Researcher: A tyrosine sits among acidic residues on a helix of our target, a sensor histidine kinase from Streptococcus uberis, possibly a single domain of it.

The target sequence: MLYTKLENNFQETPFVALDLNQVTKQVIGDTYEVIEDHAIDLEIVLADKALVMQGNKEQIYRLLENLLLNACYHNEKGSKVSISSKEDKKTIYLWVSGNGKKIRSFKLR

The starting nanobody: EVQLVESGGGLVQPGRSLTLSCAASGFTVSSSIMTWYRQAPGKQRELVAFIYRERIRYADSVKGRFTISRDNAKNSIYLQMNSLRPEDTALYYCAALPVDLVRVSHYDRYWGQGTQVTVSS

The two are predicted to dock like this:
């Protein structure tokens, strides 16, 4: 039984089809208490449809988590933070803005 | 139109229990971040508990005494408050962020009007 646990610890997570919007919503839910503790006014502007991409789900989750937590920790209490996504010509974009200024953006495909 | 209606508040003695209810309409609680807040006179609003999907969190001051729950069929959330103390005296609100229903638009939290809980001898 310990053998199975050790094997899982060394296994790389494969690239799979994932919906970026669903992972983003999961991260928001998982980090909501930090958002509230910092009195962040969160705005969510996601694409109206699934944003399907190939990727490592755990890595994308951690990217989004770090992005959102960094926005919480590095802005003043009460700051407005928005997280946005869109798809344009097979390219998926995700970005975070604080108080109307873009903080960080990614081209993910 | 979104509405949140809290109920179940009242005057109770220390050590007793109350259950608060929050009935939602215009959205579903199962697809939202649902939160209980409280505000005592002269104090800032504070988070008490939230529920989103399988994730539940409590403020440290209420852990082990309060339990949040959700009933999807009644589109409601509840706060079971046990071992009440005078410092639990506050106006209790529920709030909703319907994160799973966002399609394109900007949205903010929705707020109820609150239900008063008073714990005193």
């Amino acid at each position: 039984m310990l053998y199975t646990k050790l094997e899982n610890n060394f296994q790389e997570t494969p690239f799979v089809a994932l919906d970026l919007n669903q992972v983003t919503k999961q991260v928001i839910g998982d980090t909501y208490e930090v958002i509230e503790d910092h009195a962040i006014d969160l705005e969510i502007v996601l694409a109206d449809k699934a944003l399907v991409m190939q990727g490592n789900k755990e890595q994308i989750y951690r990217l989004l988590e770090n992005l959102l937590l960094n926005a919480c920790y590095h802005n003043e209490k009460g700051s407005k933070v928005s997280i946005s996504s869109k798809e344009d010509k097979k390219t998926i974009y995700l970005w975070v803005s604080g108080n109307g200024k873009k903080i960080r953006s990614f081209k993910l495909r | 139109e979104v509405q949140l209606v809290e109920s179940g508040g009242g005057l109770v003695q220390p050590g007793r229990s109350l259950t608060l209810s929050c009935a939602a309409s215009g959205f579903t609680v199962s697809s939202s971040i649902m939160t209980w807040y409280r505000q005592a006179p002269g104090k800032q609003r504070e988070l008490v508990a939230f529920i989103y999907r399988e994730r539940i969190r409590y403020a440290d001051s209420v852990k082990g005494r309060f339990t949040i729950s959700r009933d999807n069929a009644k589109n409601s959330i509840y706060l079971q408050m046990n071992s009440l103390r005078p410092e639990d005296t506050a106006l209790y609100y529920c709030a909703a962020l319907p994160v799973d229903l966002v399609r394109v638009s900007h949205y903010d939290r929705y707020w109820g009007q609150g239900t008063q809980v008073t714990v005193s001898s």

Modeller: That is the target's Tyr32, and the site spans its helix and a neighbouring strand. Every verdict on binding here, like every structure, is computed rather than measured.

Researcher: The binder's Arg103, in CDR3, grazes the target's Asp48. What does Arg103Thr do?

Modeller: It is predicted to be harmless, and the start remains the running best. Threonine also just brushes Asp48, so the charge probably adds little in this pose.

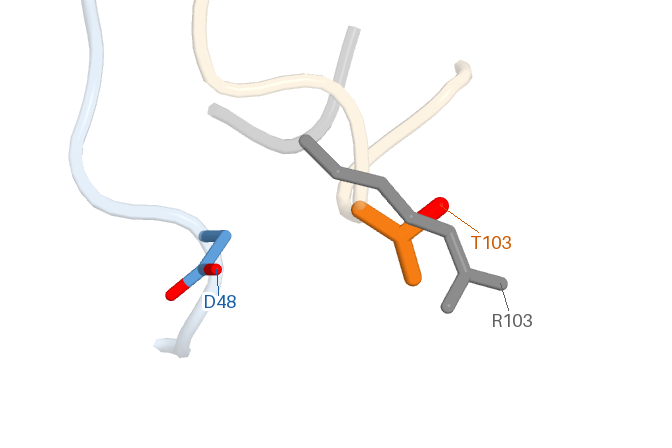
Arg103Thr beside Asp48, with the old side chain gray, the new one orange and target residues blue. These views use one predicted model apiece and draw its polar contacts as dashes; the discussion ignores those that don't recur across predictions.

Researcher: Tyr52 in CDR2 rests on the target's Gly29, while Ser105 in CDR3 skims its Ile44 and Val45. What about Tyr52Phe with Ser105Asp?

Modeller: The pair is predicted to be harmful, leaving no reliable pose. The lost hydroxyl could matter, as could a new negative charge near an acidic strand.

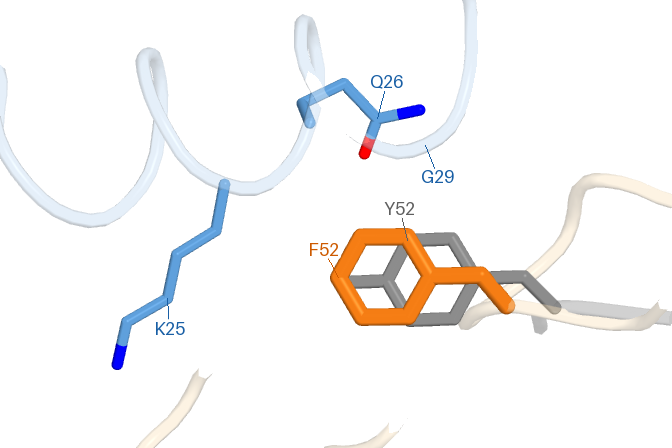
Tyr52Phe with the target's Lys25, Gln26 and Gly29.

Researcher: And Leu97Asp, where the CDR3 leucine lies against the target's Tyr32?

Modeller: That is predicted to be harmful. The binder's placement becomes uncertain, perhaps because burying a charge against an aromatic ring is costly.

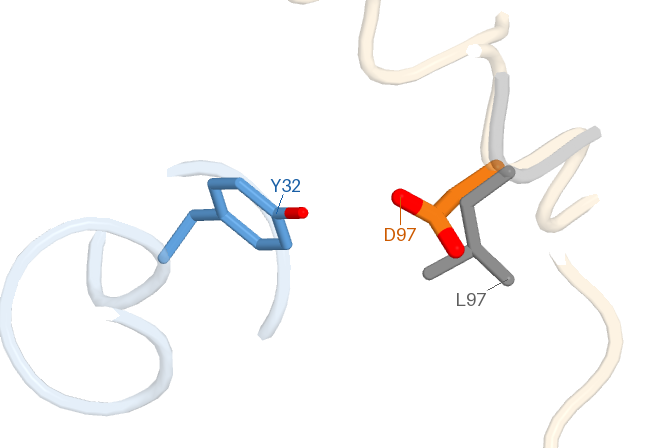
Leu97Asp with the target's Tyr32.

Researcher: In CDR3, His106 hydrogen-bonds to the target's Glu43, and Arg109 forms a salt bridge with its Glu36. What of His106Tyr plus Arg109Tyr?

Modeller: Together they are predicted to be harmful, and no clear pose emerges. Losing the salt bridge is a plausible cause, though either ring might also fit poorly.

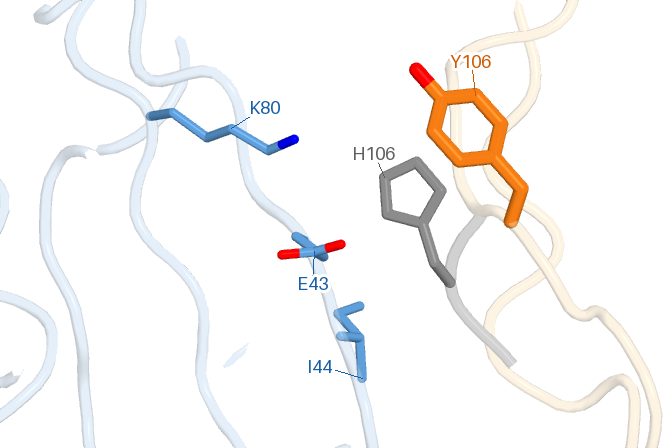
His106Tyr laid onto the earlier pose, with the target's Glu43, Ile44 and Lys80.

Researcher: Thr35 in CDR1 only just reaches the target's Tyr32. Suppose Thr35Tyr comes with Tyr52Arg, at the position over Gly29?

Modeller: This mutant is predicted to be harmful. With no dependable pose, I can only suggest crowding by the new tyrosine, or loss of the flat ring covering the glycine.

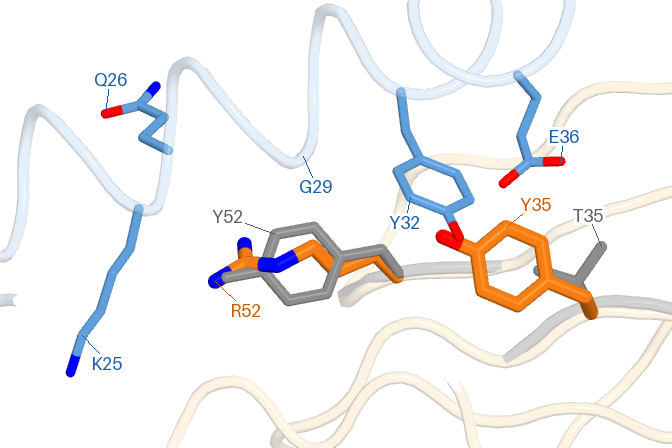
Thr35Tyr and Tyr52Arg laid onto the earlier pose, near the target's Gly29 and Tyr32.

Researcher: Ile33 in CDR1 contacts the target's Gly29 and Tyr32, and Arg57 in CDR2 pairs with its Glu33. How do Ile33Arg and Arg57Tyr fare?

Modeller: They are predicted to be harmful, with no settled placement. A long, charged arginine may not suit the isoleucine's snug position, but this mutant cannot separate the changes.

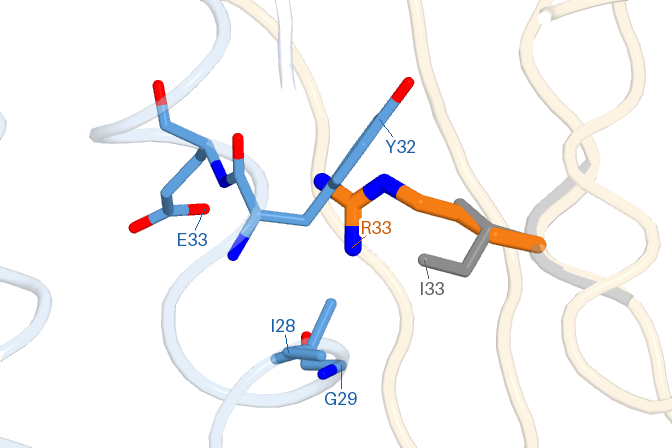
Ile33Arg laid onto the earlier pose, with the target's Ile28, Gly29, Tyr32 and Glu33.

Researcher: Tyr107 in CDR3 leans on the target's Ile44. What happens with Tyr107Leu?

Modeller: It is predicted to be harmless, and is not carried forward. Leucine makes a backbone hydrogen bond with Ile44, while the binder's Leu97 loses contact with Tyr32. The ring seems dispensable.

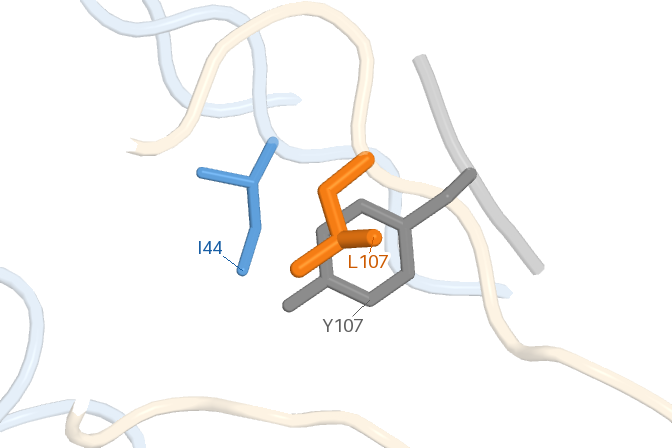
Tyr107Leu with the target's Ile44.

Researcher: Back at the arginine grazing the target's Asp48, what about Arg103Leu?

Modeller: This change is predicted to be harmful, and the pose is unresolved. Since threonine is tolerated, this peripheral position may prefer a polar side chain, but the contacts don't explain the difference.

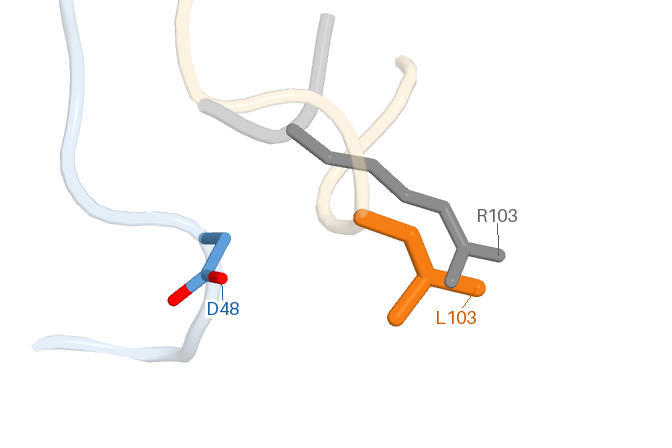
Arg103Leu with the target's Asp48.

Researcher: Val104 in CDR3 lightly touches the target's Val45, Leu46 and Asp48. What if Val104His accompanies Tyr52Glu, replacing the ring on Gly29?

Modeller: The combination is predicted to be harmful and gives no trustworthy pose. Glutamate may be repelled by the acidic helix, although histidine could share the blame.

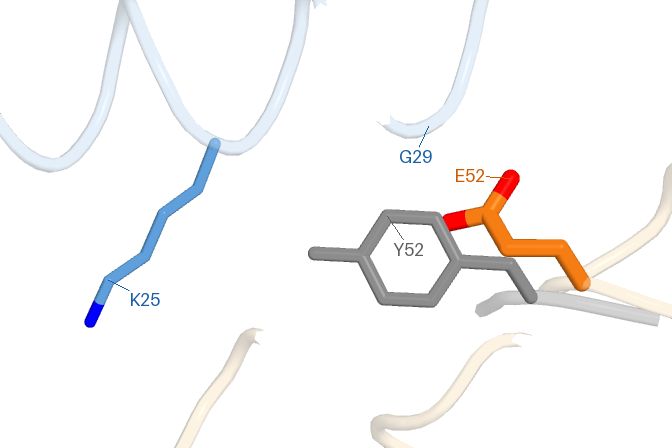
Tyr52Glu with the target's Lys25 and Gly29.

Researcher: In CDR2, Phe50 presses on the target's Glu33, and Arg55 holds its Asp30 by a salt bridge and a hydrogen bond. How about Phe50Val with Arg55Tyr?

Modeller: Those are predicted to be harmful. The binder has no definite position, plausibly because it gives up both packing surface and a complementary charge.

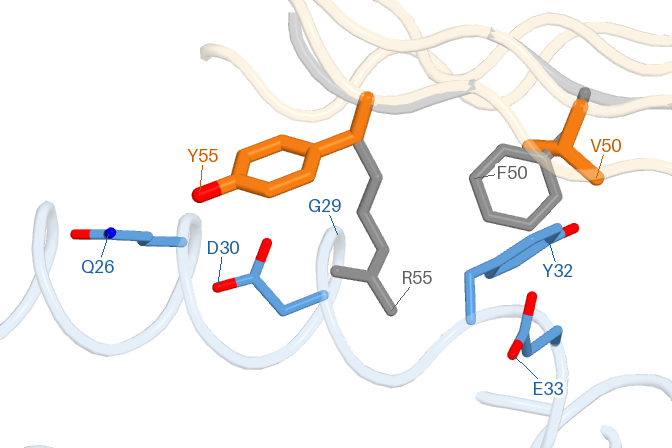
Phe50Val and Arg55Tyr laid onto the earlier pose, near the target's Asp30, Tyr32 and Glu33.

Researcher: What about Arg57Tyr with His106Thr, replacing the partners of the target's Glu33 and Glu43?

Modeller: This pair is predicted to be very helpful and becomes the running best. The pose shifts. Tyr57 lies against Glu33, while Thr106 and Val102 form backbone hydrogen bonds with the target's Leu42 and Leu46, respectively. Threonine favors extended backbones, so it may help CDR3 pair with the target's strand, though neither change can be credited alone.

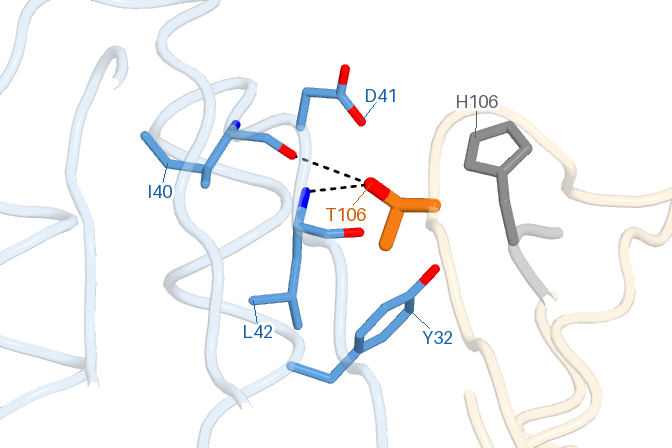
His106Thr, with the old binder laid onto the new pose, near the target's Ile40, Asp41 and Leu42.

Researcher: Besides that bond to Leu46, Val102 now rests against the target's Asp48. What does Val102Phe do?

Modeller: It is predicted to be harmless, and valine stays. Both contacts persist, probably because backbone pairing here depends little on side-chain size.

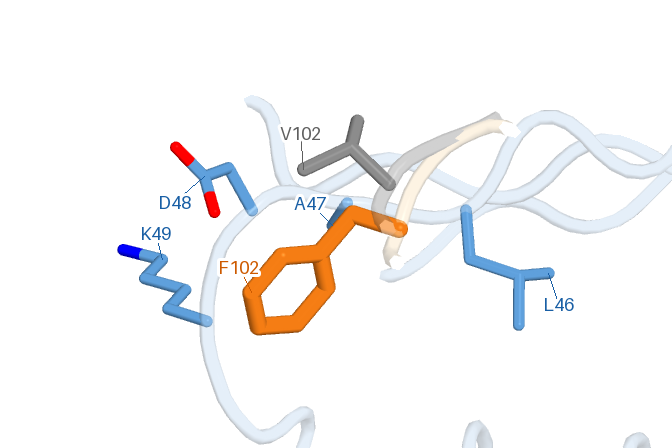
Val102Phe with the target's Leu46, Ala47, Asp48 and Lys49.

Researcher: And Arg109Phe? The arginine now hydrogen-bonds to the target's Tyr32 as well as pairing with Glu36.

Modeller: That is predicted to be severely harmful, with no credible pose. Phenylalanine can make neither polar interaction, which likely explains the loss.

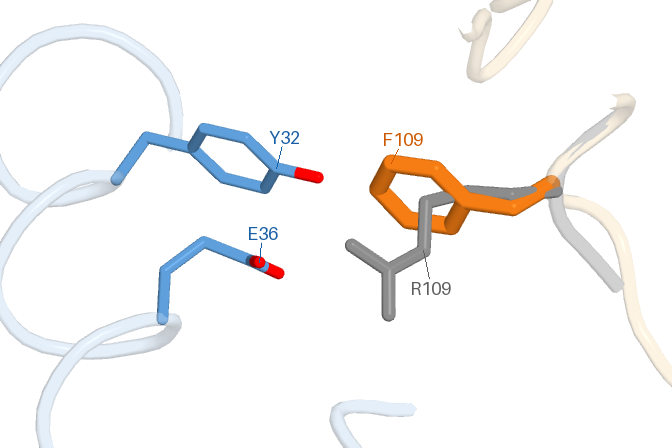
Arg109Phe laid onto the earlier pose, with the target's Tyr32 and Glu36.

Researcher: Arg53 in CDR2 hydrogen-bonds to the target's Gln22. What comes of Arg53Gln?

Modeller: It is predicted to be helpful and joins the running best. Glutamine makes no lasting contact with the target, so the contacts don't explain the gain. Removing a positive charge near the target's Lys25 is one possibility.

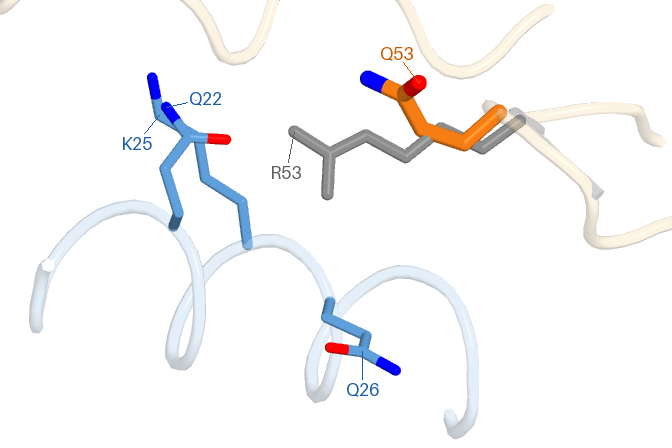
Arg53Gln with the target's Gln22, Lys25 and Gln26.

Researcher: Val99 in CDR3 skims the target's Lys25 and Ile44. What about Val99Leu with Arg109Lys, at the position engaging Tyr32 and Glu36?

Modeller: The mutant is predicted to be helpful, and both changes are kept. Leu99 nestles against Lys25 and hydrogen-bonds to it through its own backbone. Lys109 keeps the Glu36 salt bridge without the Tyr32 bond, and the binder's Arg55 and Tyr107 also lose hydrogen bonds. Leucine's longer reach may outweigh those losses, but its effect is not isolated.

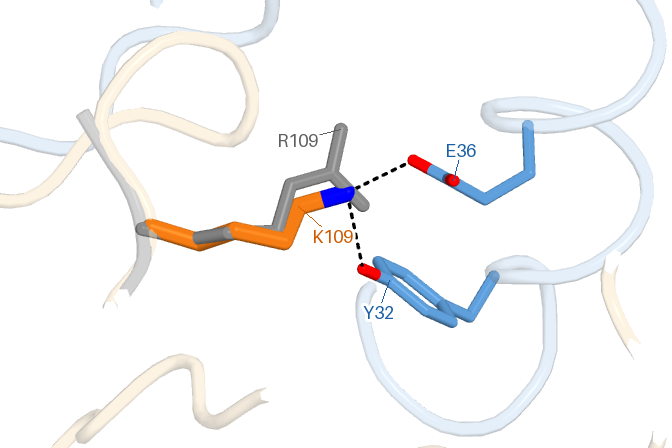
Arg109Lys with the target's Tyr32 and Glu36.

Researcher: Arg55 now touches the target's Asp30 and forms a salt bridge with Glu33, where Tyr57 also rests. How do Arg55Ser and Tyr57Thr compare?

Modeller: They are predicted to be harmful. Ser55 hydrogen-bonds to Asp30 and Thr57 still meets Glu33, but these small side chains probably cannot replace a salt bridge and a broad ring.

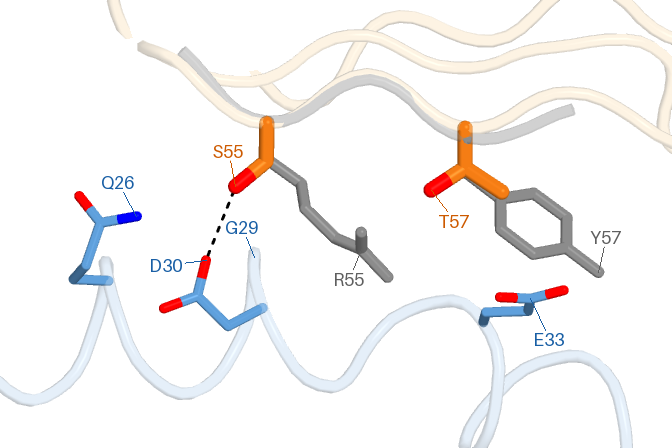
Arg55Ser and Tyr57Thr with the target's Gln26, Gly29, Asp30 and Glu33.

Researcher: Arg103 now pairs with the target's Glu43 and lies across its Val45. What about Arg103Tyr?

Modeller: It is predicted to be strongly harmful. Tyrosine finds no stable contact, the pose shifts, and the binder loses Val102's backbone bond and Arg55's salt bridge. Arginine, replaceable by threonine in the starting pose, appears to anchor CDR3 in the running best.

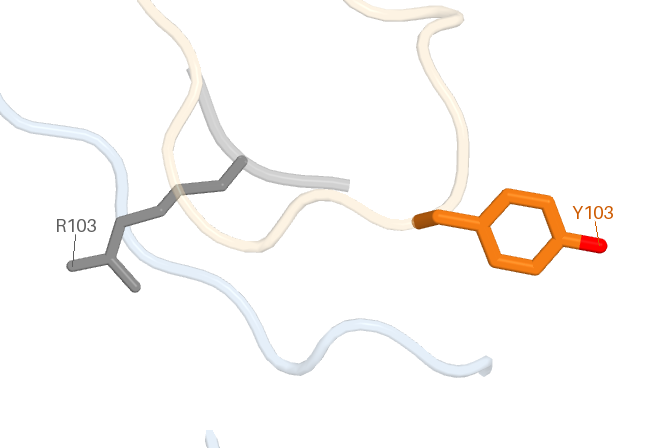
Arg103Tyr, with the old binder laid onto the new pose and no target residue close enough to draw.

Researcher: Which design ranks highest overall?

Modeller: The one carrying Arg53Gln, Arg57Tyr, Val99Leu, His106Thr and Arg109Lys. Its interface is confidently modelled, and it is predicted to bind far better than the start.

Its sequence: EVQLVESGGGLVQPGRSLTLSCAASGFTVSSSIMTWYRQAPGKQRELVAFIYQERIYYADSVKGRFTISRDNAKNSIYLQMNSLRPEDTALYYCAALPLDLVRVSTYDKYWGQGTQVTVSS

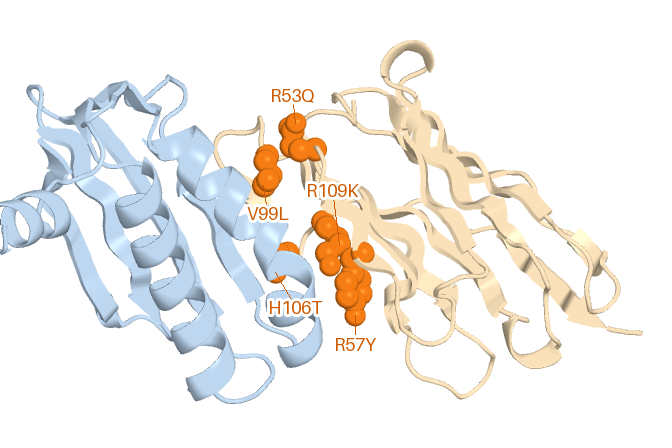
The final complex, with the target pale blue, the binder pale orange and side chains that differ from the start as orange spheres.

Researcher: So what does this target want from a binder?

Modeller: The predictions favor gripping both strand and helix. Along the strand, the binder's Val102, Val104 and Thr106 pair backbone to backbone with the target's Leu46, Ile44 and Leu42, supported by Arg103's salt bridge to Glu43.

On the helix, they favor hydrophobic or aromatic side chains at binder positions 33, 50, 52, 57 and 99, with positive charges at 55 and 109 facing the target's Glu33 and Glu36. Neutral glutamine is preferred to arginine at 53. Several of these preferences rest on paired changes, so they are less certain.

They disfavor aspartate at 97, leucine or tyrosine at 103, and an aromatic ring in place of the charge at 109. Every mutant that adds an acidic residue against this already acidic site is predicted to bind worse.